Designing a minibinder against a GIY-YIG domain-containing protein

Target, a GIY-YIG domain-containing protein from Gammaproteobacteria (possibly one domain of it): MFGEVGFSPWVNWESRTEVIGRKQPGVYFIARSKKEPEDFRVNNGSIIYIGETTNQTLGDRLRQFNTSAFNVKPGHSGGNTFRTTMSHDTDASMLWVSACPVEMGEVYTAAYIKYLERRLIWEYVCTYGCLPPCNTQ

Starting binder, 94 residues long: MPGLSPEERQEVLRRFRAAIDEARARLRASPDADEKIAKLLEFLAFLFEFSQPALDLIEEEIRERREQARREGKQDEADQLDVFLRLVEEEKAR

The predicted pose of the binder on its target:
């Protein structure tokens, strides 16, 4: 299945600093689930956000999501959407992250990351008929 | 499952070699991320025509080219070949 190539095992949000690739740029999924998501990626109805970072590390971007999602601080649009639409009935222990680090040099890294994010969002929309809840801005 | 005959292998390599140099040149010439993304999609569409054994062969050829570029100190070429390798891996996973 597309979306499985290069993505890490799911890590609970409270352990997000241990995600593989945290020091690299790339693409990531955030899922909401009481238990570790069973399989994976864009075809998992638990996914609430598909995101990317080209100029920061994945770890830094996840920290920004956390701050926007659980504190009143702008900085991450997906986190802001989470805070306003989901935070009253979803706490950090229900979130999970899987990351796909990408480093292909200065010329290609950003283009590939943006391509991958767009393709994964497209596949999500083809599967569910809507954007992930936190990608709606 | 049977692999590719020697004739089939040669035809896959011929088609790939004819396509890859042009695809690499067009990607390198693209001035921004959106145009680069368009070129990646064109190459992905080219890959749709190949069977899994053919994609295995294409993957091997790209890996060999990448290692050669690394041995020659051509990091920018190796980086570009990493992009194409990821596209093949994605198509194999479809």
């Amino acid at each position: 299945m597309f979306g499985e190539v290069g993505f890490s095992p799911w890590v609970n949000w409270e352990s997000r600093t241990e995600v593989i690739g945290r020091k690299q740029p790339g693409v990531y999924f955030i899922a909401r689930s009481k238990k570790e998501p069973e399989d994976f990626r864009v075809n998992n109805g638990s996914i609430i956000y598909i995101g990317e970072t080209t100029n920061q590390t994945l770890g830094d971007r996840l920290r920004q999501f956390n701050t926007s999602a659980f504190n009143v601080k702008p900085g991450h649009s997906g986190g802001n959407t989470f805070r306003t639409t989901m935070s009253h009935d979803t706490d950090a222990s229900m979130l999970w992250v899987s990351a796909c680090p990408v480093e292909m040099g200065e010329v290609y890294t950003a283009a590939y990351i943006k391509y991958l994010e767009r393709r994964l969002i497209w596949e999500y929309v083809c599967t569910y008929g809507c954007l992930p809840p936190c990608n709606t801005q | 499952m049977p692999g590719l005959s020697p004739e089939e292998r040669q035809e896959v390599l011929r088609r790939f070699r004819a396509a890859i140099d042009e695809a690499r040149a067009r990607l390198r010439a693209s001035p921004d991320a959106d145009e680069k993304i368009a070129k990646l999609l064109e190459f992905l569409a080219f890959l749709f025509e190949f069977s899994q054994p053919a994609l295995d062969l294409i993957e091997e050829e790209i890996r060999e080219r990448r290692e050669q570029a690394r041995r020659e100190g051509k990091q920018d070429e190796a980086d570009q070949l990493d992009v194409f390798l990821r596209l093949v891996e994605e198509e194999k996973a479809r």

The site centres on a target helix presenting A111, Y112, Y115 and the positively charged K114, R118 and R119. Beside it lie the target's loop residues M104 and Y108 and its N-terminal stretch. The binder meets this surface mainly with helices 2 and 4.

All structures and binding effects here are computed from modelled interfaces, not measured. Each variant is compared with the working design, the best so far.

Problem. Binder L27, in helix 1, rests against target Y108, while L44, in helix 2, grazes target Y115 and R119. Assume L27W and L44E are introduced. Is binding predicted to drop?

Solution. Yes, it is predicted to drop steeply, and the starting design stays. No reliable binding arrangement emerges. Tryptophan may crowd Y108, or glutamate may be too buried for its charge.

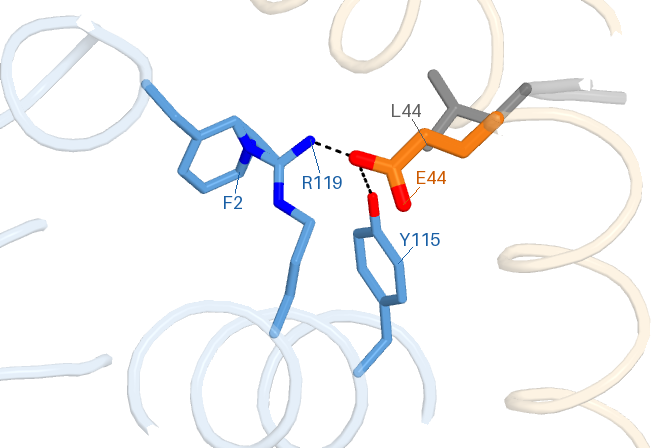
L44E with target F2, Y115 and R119; close-ups show the old side chain in gray, the new in orange and target residues in blue. Dashes in these pictures mark polar contacts in a single prediction; the text follows the consensus of the predictions, so the two can differ.

Problem. Binder R86, in helix 4, hydrogen-bonds to the backbone of target P101 and lies against target M104 and Y112. If R86E is introduced, does binding go down?

Solution. Yes, predicted binding falls sharply, and the swap is dropped. The binder can no longer be placed with confidence. Glutamate cannot donate that hydrogen bond, and its shorter chain probably covers M104 and Y112 less well.

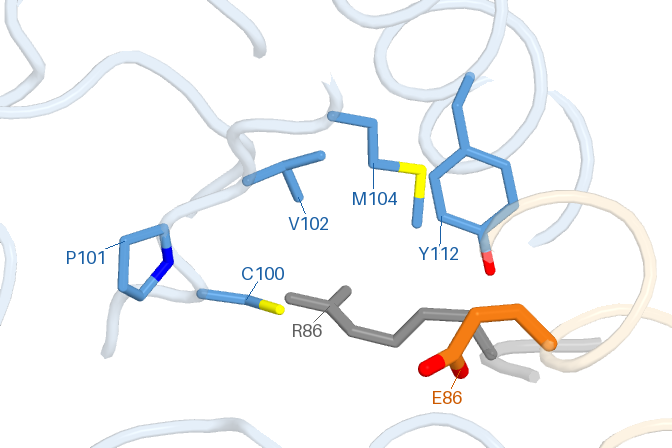
R86E with target P101, M104 and Y112.

Problem. Binder I37, in helix 2, nestles among target K114, Y115 and R118, and E89, in helix 4, only brushes target V5. Would I37Y with E89S count as affinity-maturing?

Solution. No, predicted affinity erodes badly, and neither swap is kept. The modelled complex is uncertain. Tyrosine may be too large for the space isoleucine fills, though E89S could contribute.

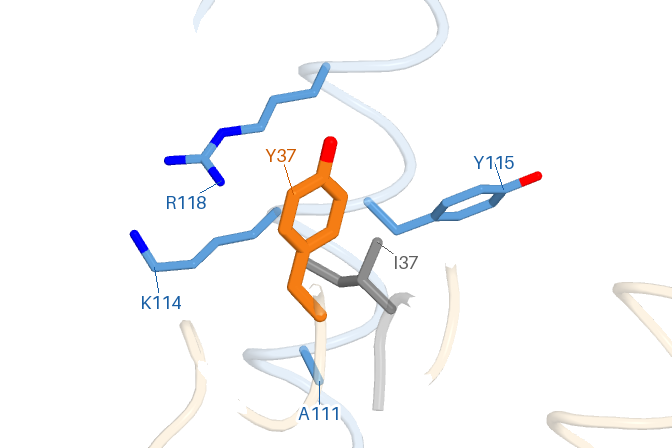
I37Y with target A111, K114, Y115 and R118.

Problem. In binder helix 4, L87 leans on target Y115, and A93 skims target M1, F2 and V5. How do L87I and A93L affect recognition of the target?

Solution. Predicted recognition improves, and this becomes the working design. I87 still meets Y115, while L93 hardly reaches V5. Binder E91 gains a salt bridge to target R119, and binder V83 and R86 pick up target Y112 and V5, respectively. Binder L40 leaves Y112, and E90 loses its hydrogen bond to Y115. Isoleucine, branched nearer the backbone, may seat the helix differently.

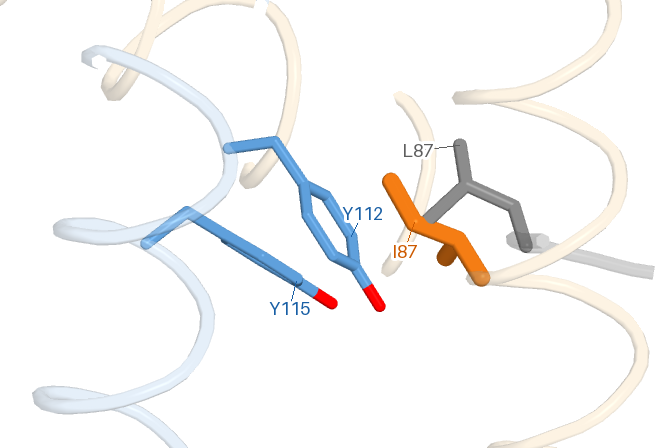
L87I with target Y112 and Y115.

Problem. Binder L44 now contacts target R119, and I87 contacts target Y115. Assume L44A and I87A are introduced. Is binding predicted to drop?

Solution. Yes, a large drop is predicted, and the pair is set aside. No dependable complex forms in the model. Losing the nonpolar cover over Y115 is a plausible cause, though this design cannot separate the swaps.

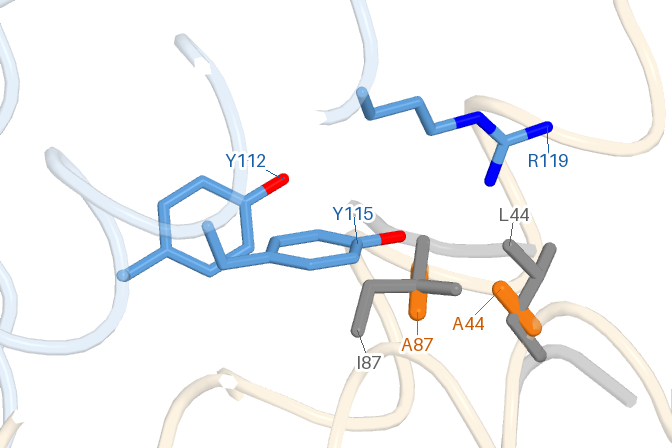
I87A and L44A with target Y112, Y115 and R119.

Problem. In binder helix 4, D79 touches target M104, and R86 spans target V5, M104 and Y112. If D79N and R86V are introduced, does binding go down?

Solution. Yes, predicted binding goes far down, and both swaps are discarded. The model finds no convincing fit. Valine probably lacks the reach of arginine and is less comfortable in a helix, but removing the charge at binder position 79 may matter too.

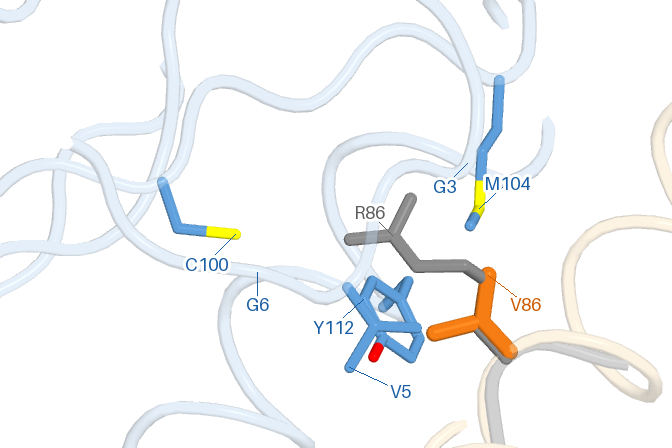
R86V with target V5, M104 and Y112.

Problem. Binder R28, in helix 1, just reaches target Y108, while I87 sits on target Y115. Would R28K with I87R be considered affinity-maturing?

Solution. No, predicted affinity plunges, so the working design stands. The binder's placement is unresolved. R28K is a mild change at the rim, so suspicion falls on the long, charged arginine entering a nonpolar contact.

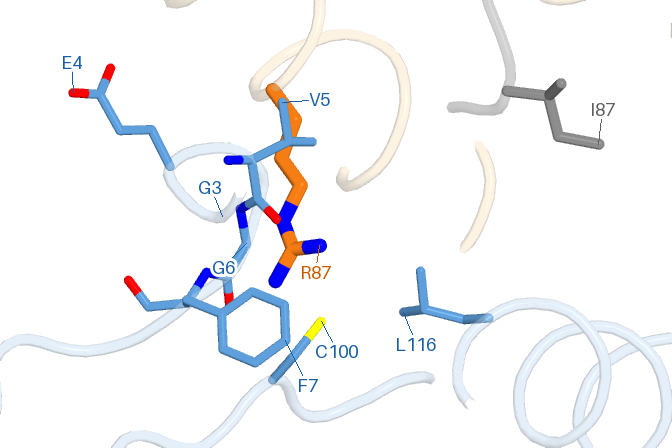
I87R, laid onto the earlier design's pose, with target V5, F7, C100 and L116.

Problem. Binder L40, in helix 2, and I87, in helix 4, both press against target Y115. What do L40F and I87K do to recognition?

Solution. Predicted recognition suffers severely, and neither is carried forward. There is no trustworthy complex to inspect. Lysine may pay a price for burying its charge, phenylalanine may overfill the space beside Y115, or both.

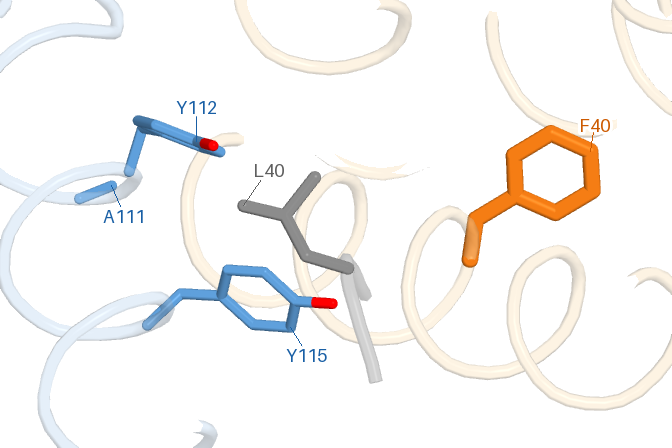
L40F, laid onto the earlier design's pose, with target A111, Y112 and Y115.

Problem. Binder L93, at the end of helix 4, makes only glancing contact with target V5. Assume L93A restores the starting residue. Is binding predicted to drop?

Solution. No, it is predicted to rise, and this becomes the working design. A93 lies against target M1 and forms backbone-to-backbone hydrogen bonds with target M1 and F2, while binder R86 lets go of V5. The small side chain probably lets the two backbones approach. Only L87I now distinguishes this design from the start, so the earlier gain can be assigned to that swap.

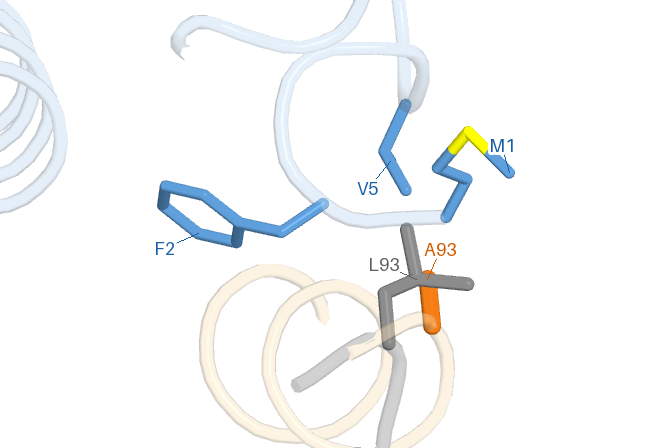
L93A with target M1, F2 and V5.

Problem. Binder D34, in helix 2, forms a salt bridge with target R118. Binder E90, in helix 4, touches target F2 and V5 and hydrogen-bonds to target Y112. If D34W and E90V are introduced, does binding go down?

Solution. Yes, predicted binding drops heavily, and the pair is rejected. The model cannot settle on a binding position. The new side chains can make neither polar interaction, but tryptophan's bulk or valine's short reach could equally be responsible.

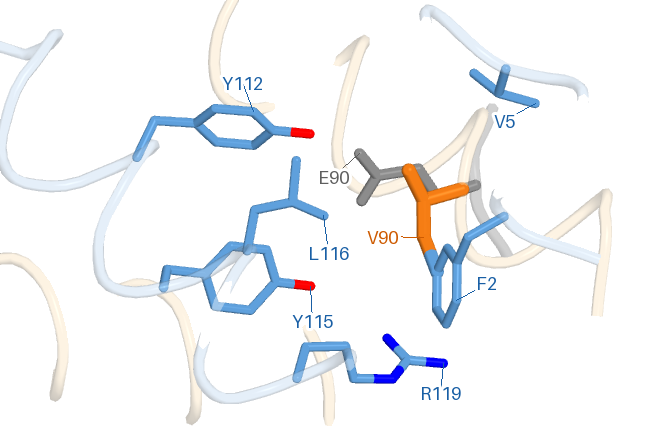
E90V with target F2, V5, Y112 and Y115.

Problem. In binder helix 2, A33 sits against target A111, and L44 against target R119. Would A33L with L44A count as affinity-maturing?

Solution. Yes, predicted affinity matures, and both swaps join the working design. L33 covers target A110, A111 and K114, and A44 meets target Y115. Binder L40 adds contacts with target A111 and Y112, and binder L41 with R119. More bulk at one position and less at the other may let helix 2 lie closer along the target, though neither swap is tested alone. Since alanine is acceptable at 44 here, I87A looks the likelier cause of the earlier loss with L44A.

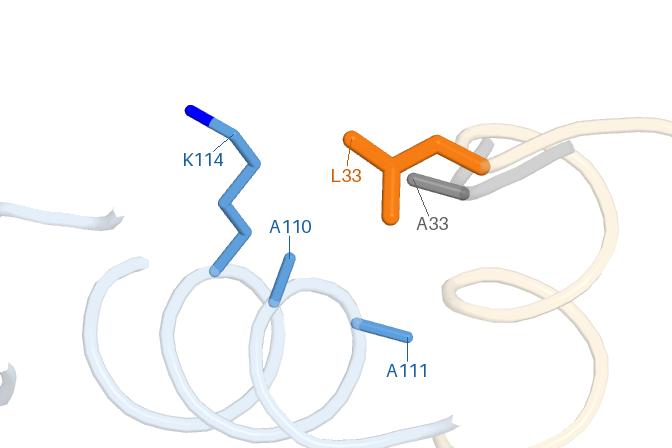
A33L with target A110, A111 and K114.

Problem. Binder I87 now rests on target Y112 and Y115, and E89 remains at the fringe of target V5. How do I87V and E89R affect recognition?

Solution. Predicted recognition suffers greatly, and the working design is unchanged. V87 still meets both tyrosines, while R89 finds no lasting partner. Binder E90 gains a salt bridge to target R41 and a contact with target L116, but binder L40, L41 and D79 lose target Y112, R119 and M104, respectively. The smaller valine may shift how the helices sit, although the charge reversal at 89 cannot be excluded.

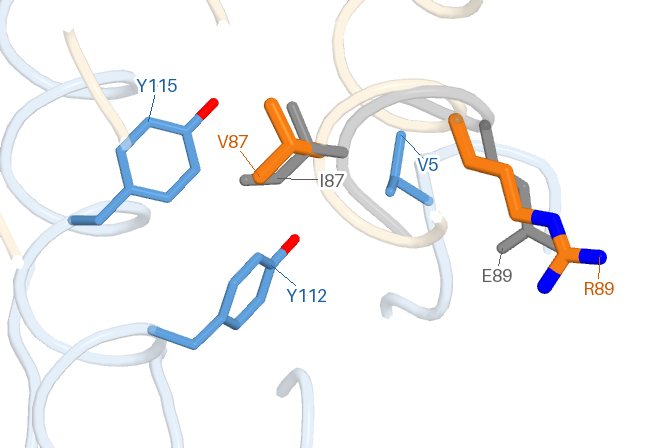
I87V and E89R with target V5, Y112 and Y115.

Problem. Binder R86 lies along target M104 and Y112. Binder E90 contacts target F2, V5 and Y112, with a hydrogen bond to the last. Assume R86T and E90M are introduced. Is binding predicted to drop?

Solution. Yes, it is predicted to drop a long way, and neither swap stays. T86 retains both neighbours, while M90 touches target F2 and L116 without the hydrogen bond. Binder L27 and K36 come away from target Y108, and L40 from Y112, although binder Q80 gains a hydrogen bond to Y108 and F48 reaches target R119. Given the other replacements of R86, losing arginine is the leading suspect.

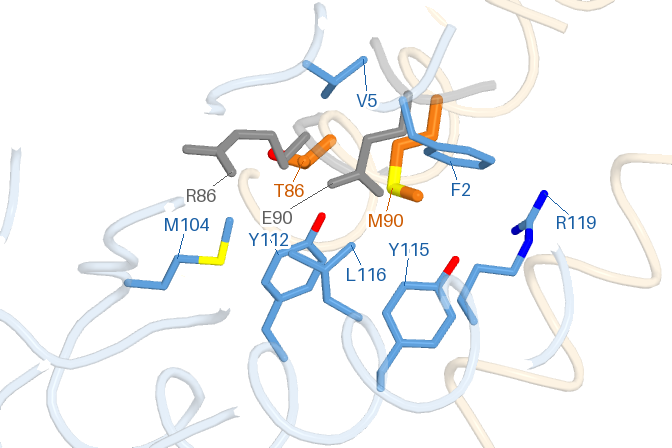
E90M and R86T with target F2, M104, Y112 and L116.

Problem. In the working design, binder D34 only grazes target R118. If D34N is introduced, does binding go down?

Solution. No, predicted binding holds about steady, and the working design keeps D34. N34 grazes R118 in the same way, and binder L41 loses its contact with target R119. With no salt bridge here to break, the negative charge seems to contribute little.

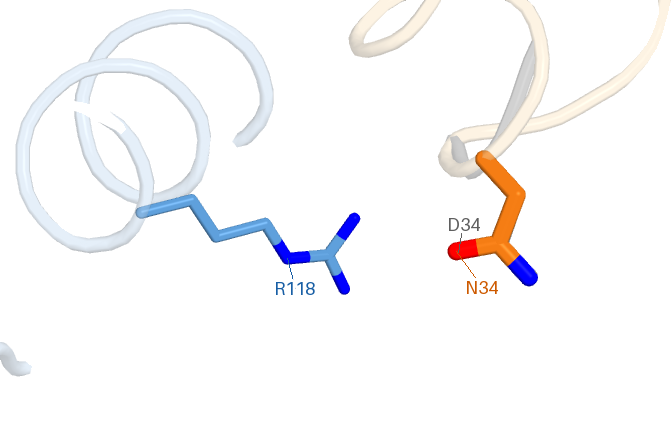
D34N with target R118.

Problem. In binder helix 4, E89 brushes target V5, and E91 forms a salt bridge with target R119. Would E89W with E91M be considered affinity-maturing?

Solution. No, predicted affinity erodes, and the pair is left behind. W89 settles on V5 and M91 on R119, and binder E90 takes over the salt bridge. Binder K36, L41 and D79 lose target Y108, R119 and M104, respectively. The added nonpolar contact apparently does not make up for the original charge pair and the packing lost elsewhere.

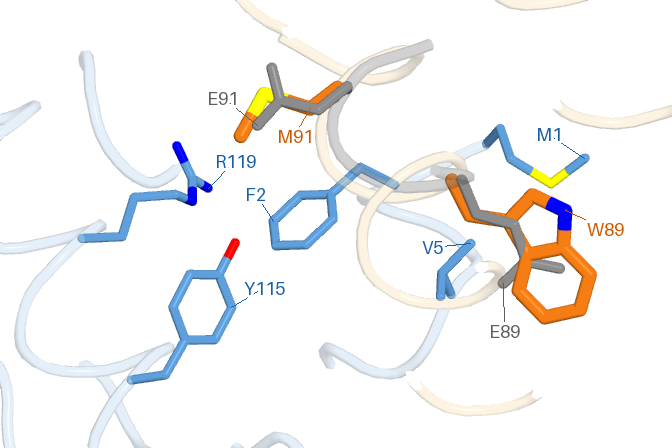
E91M and E89W with target V5, Y115 and R119.

Problem. Binder L33 covers target A110, A111 and K114, while E89 hardly reaches target V5. What is the effect of L33W and E89Y on recognition?

Solution. Predicted recognition is much poorer, so neither swap is adopted. W33 touches the same residues as leucine, and Y89 stays marginal. Binder I37 and L40 lose A111, and K36 loses target Y108, though binder Q80 gains a hydrogen bond to it. The large ring at 33 may prop helix 2 away from the target, but E89Y could share the blame.

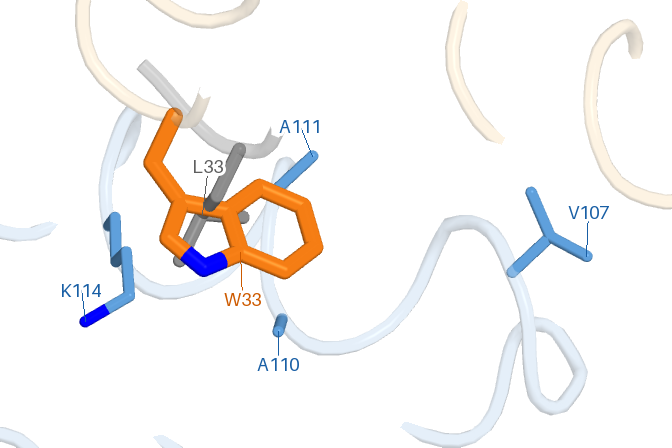
L33W with target V107, A110, A111 and K114.

Problem. Binder L33 meets target A110, A111 and K114, and R86 meets target M104 and Y112. Assume L33A and R86E are introduced. Is binding predicted to drop?

Solution. Yes, a steep drop is predicted, and both are discarded. No well-defined complex results. R86E alone causes a similar loss in the starting design and may be enough here, while L33A presumably gives up packing as well.

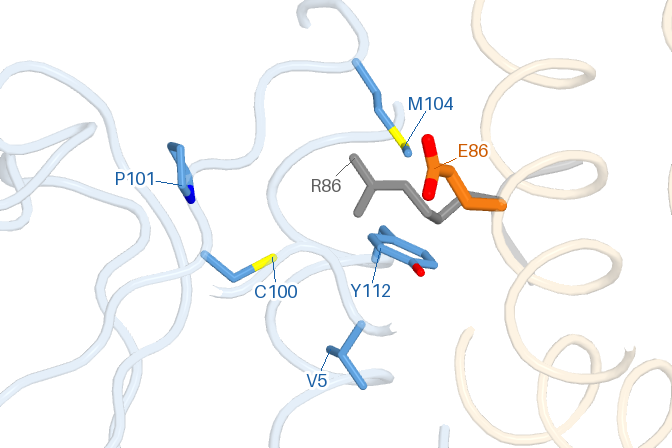
R86E with target V5, P101, M104 and Y112.

Problem. Binder E90 touches target F2, V5 and Y112 and hydrogen-bonds to Y112. Binder R94, the terminal loop residue, rests on F2 close to the like charge of target R119. If E90I and R94L are introduced, does binding go down?

Solution. No, predicted binding stays roughly level, and the working design is retained. I90 contacts target V5 and L116. L94 lies against target R119 and E123, and its backbone hydrogen-bonds to target R41. Binder F48 gains target R119 and W122, while binder K36, L40 and A44 lose target Y108, Y112 and Y115, respectively. New packing and relief of charge repulsion may offset the lost interactions.

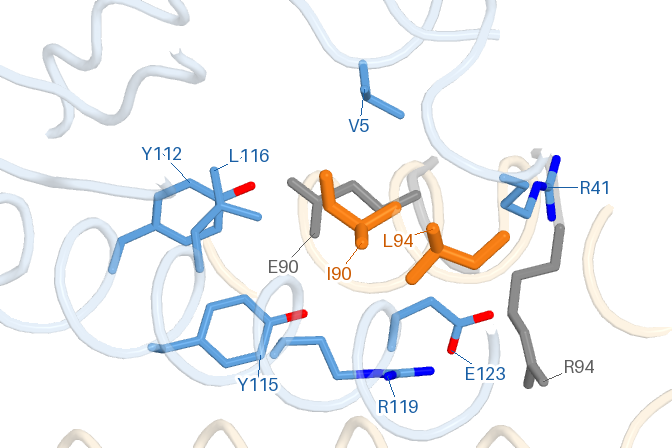
E90I and R94L with target V5, R41, L116, R119 and E123.

The best design overall carries A33L, L44A and L87I. Its interface is modelled with confidence, and it is predicted to bind far better than the start.

Final binder: MPGLSPEERQEVLRRFRAAIDEARARLRASPDLDEKIAKLLEFAAFLFEFSQPALDLIEEEIRERREQARREGKQDEADQLDVFLRIVEEEKAR

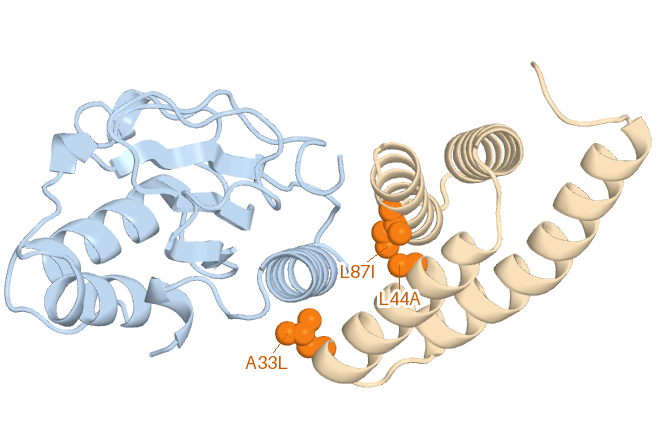
The whole final complex, with the target in pale blue, the binder in pale orange and the side chains that differ from the start as orange spheres.

The predictions favor a binder that surrounds target A111, Y112 and Y115 with closely fitted aliphatic side chains. In binder helix 2 these are L33, I37, L40 and L41, together with a small alanine at 44. In helix 4 they are V83 and I87, with isoleucine preferred to leucine at 87. Every design with a smaller or charged residue there fares much worse, as does every design with an aromatic ring at 27, 33, 37 or 40, though each also carries a second swap.

Around that core, the predictions favor arginine at binder position 86 against target M104 and Y112, glutamate at 91 opposite target R119, and alanine at 93 beside the target's N-terminus. Binder position 34 accepts asparagine, and 90 and 94 tolerate isoleucine and leucine as a pair. They argue against replacing R86, shrinking or charging position 87, and crowding helix 2 with large rings.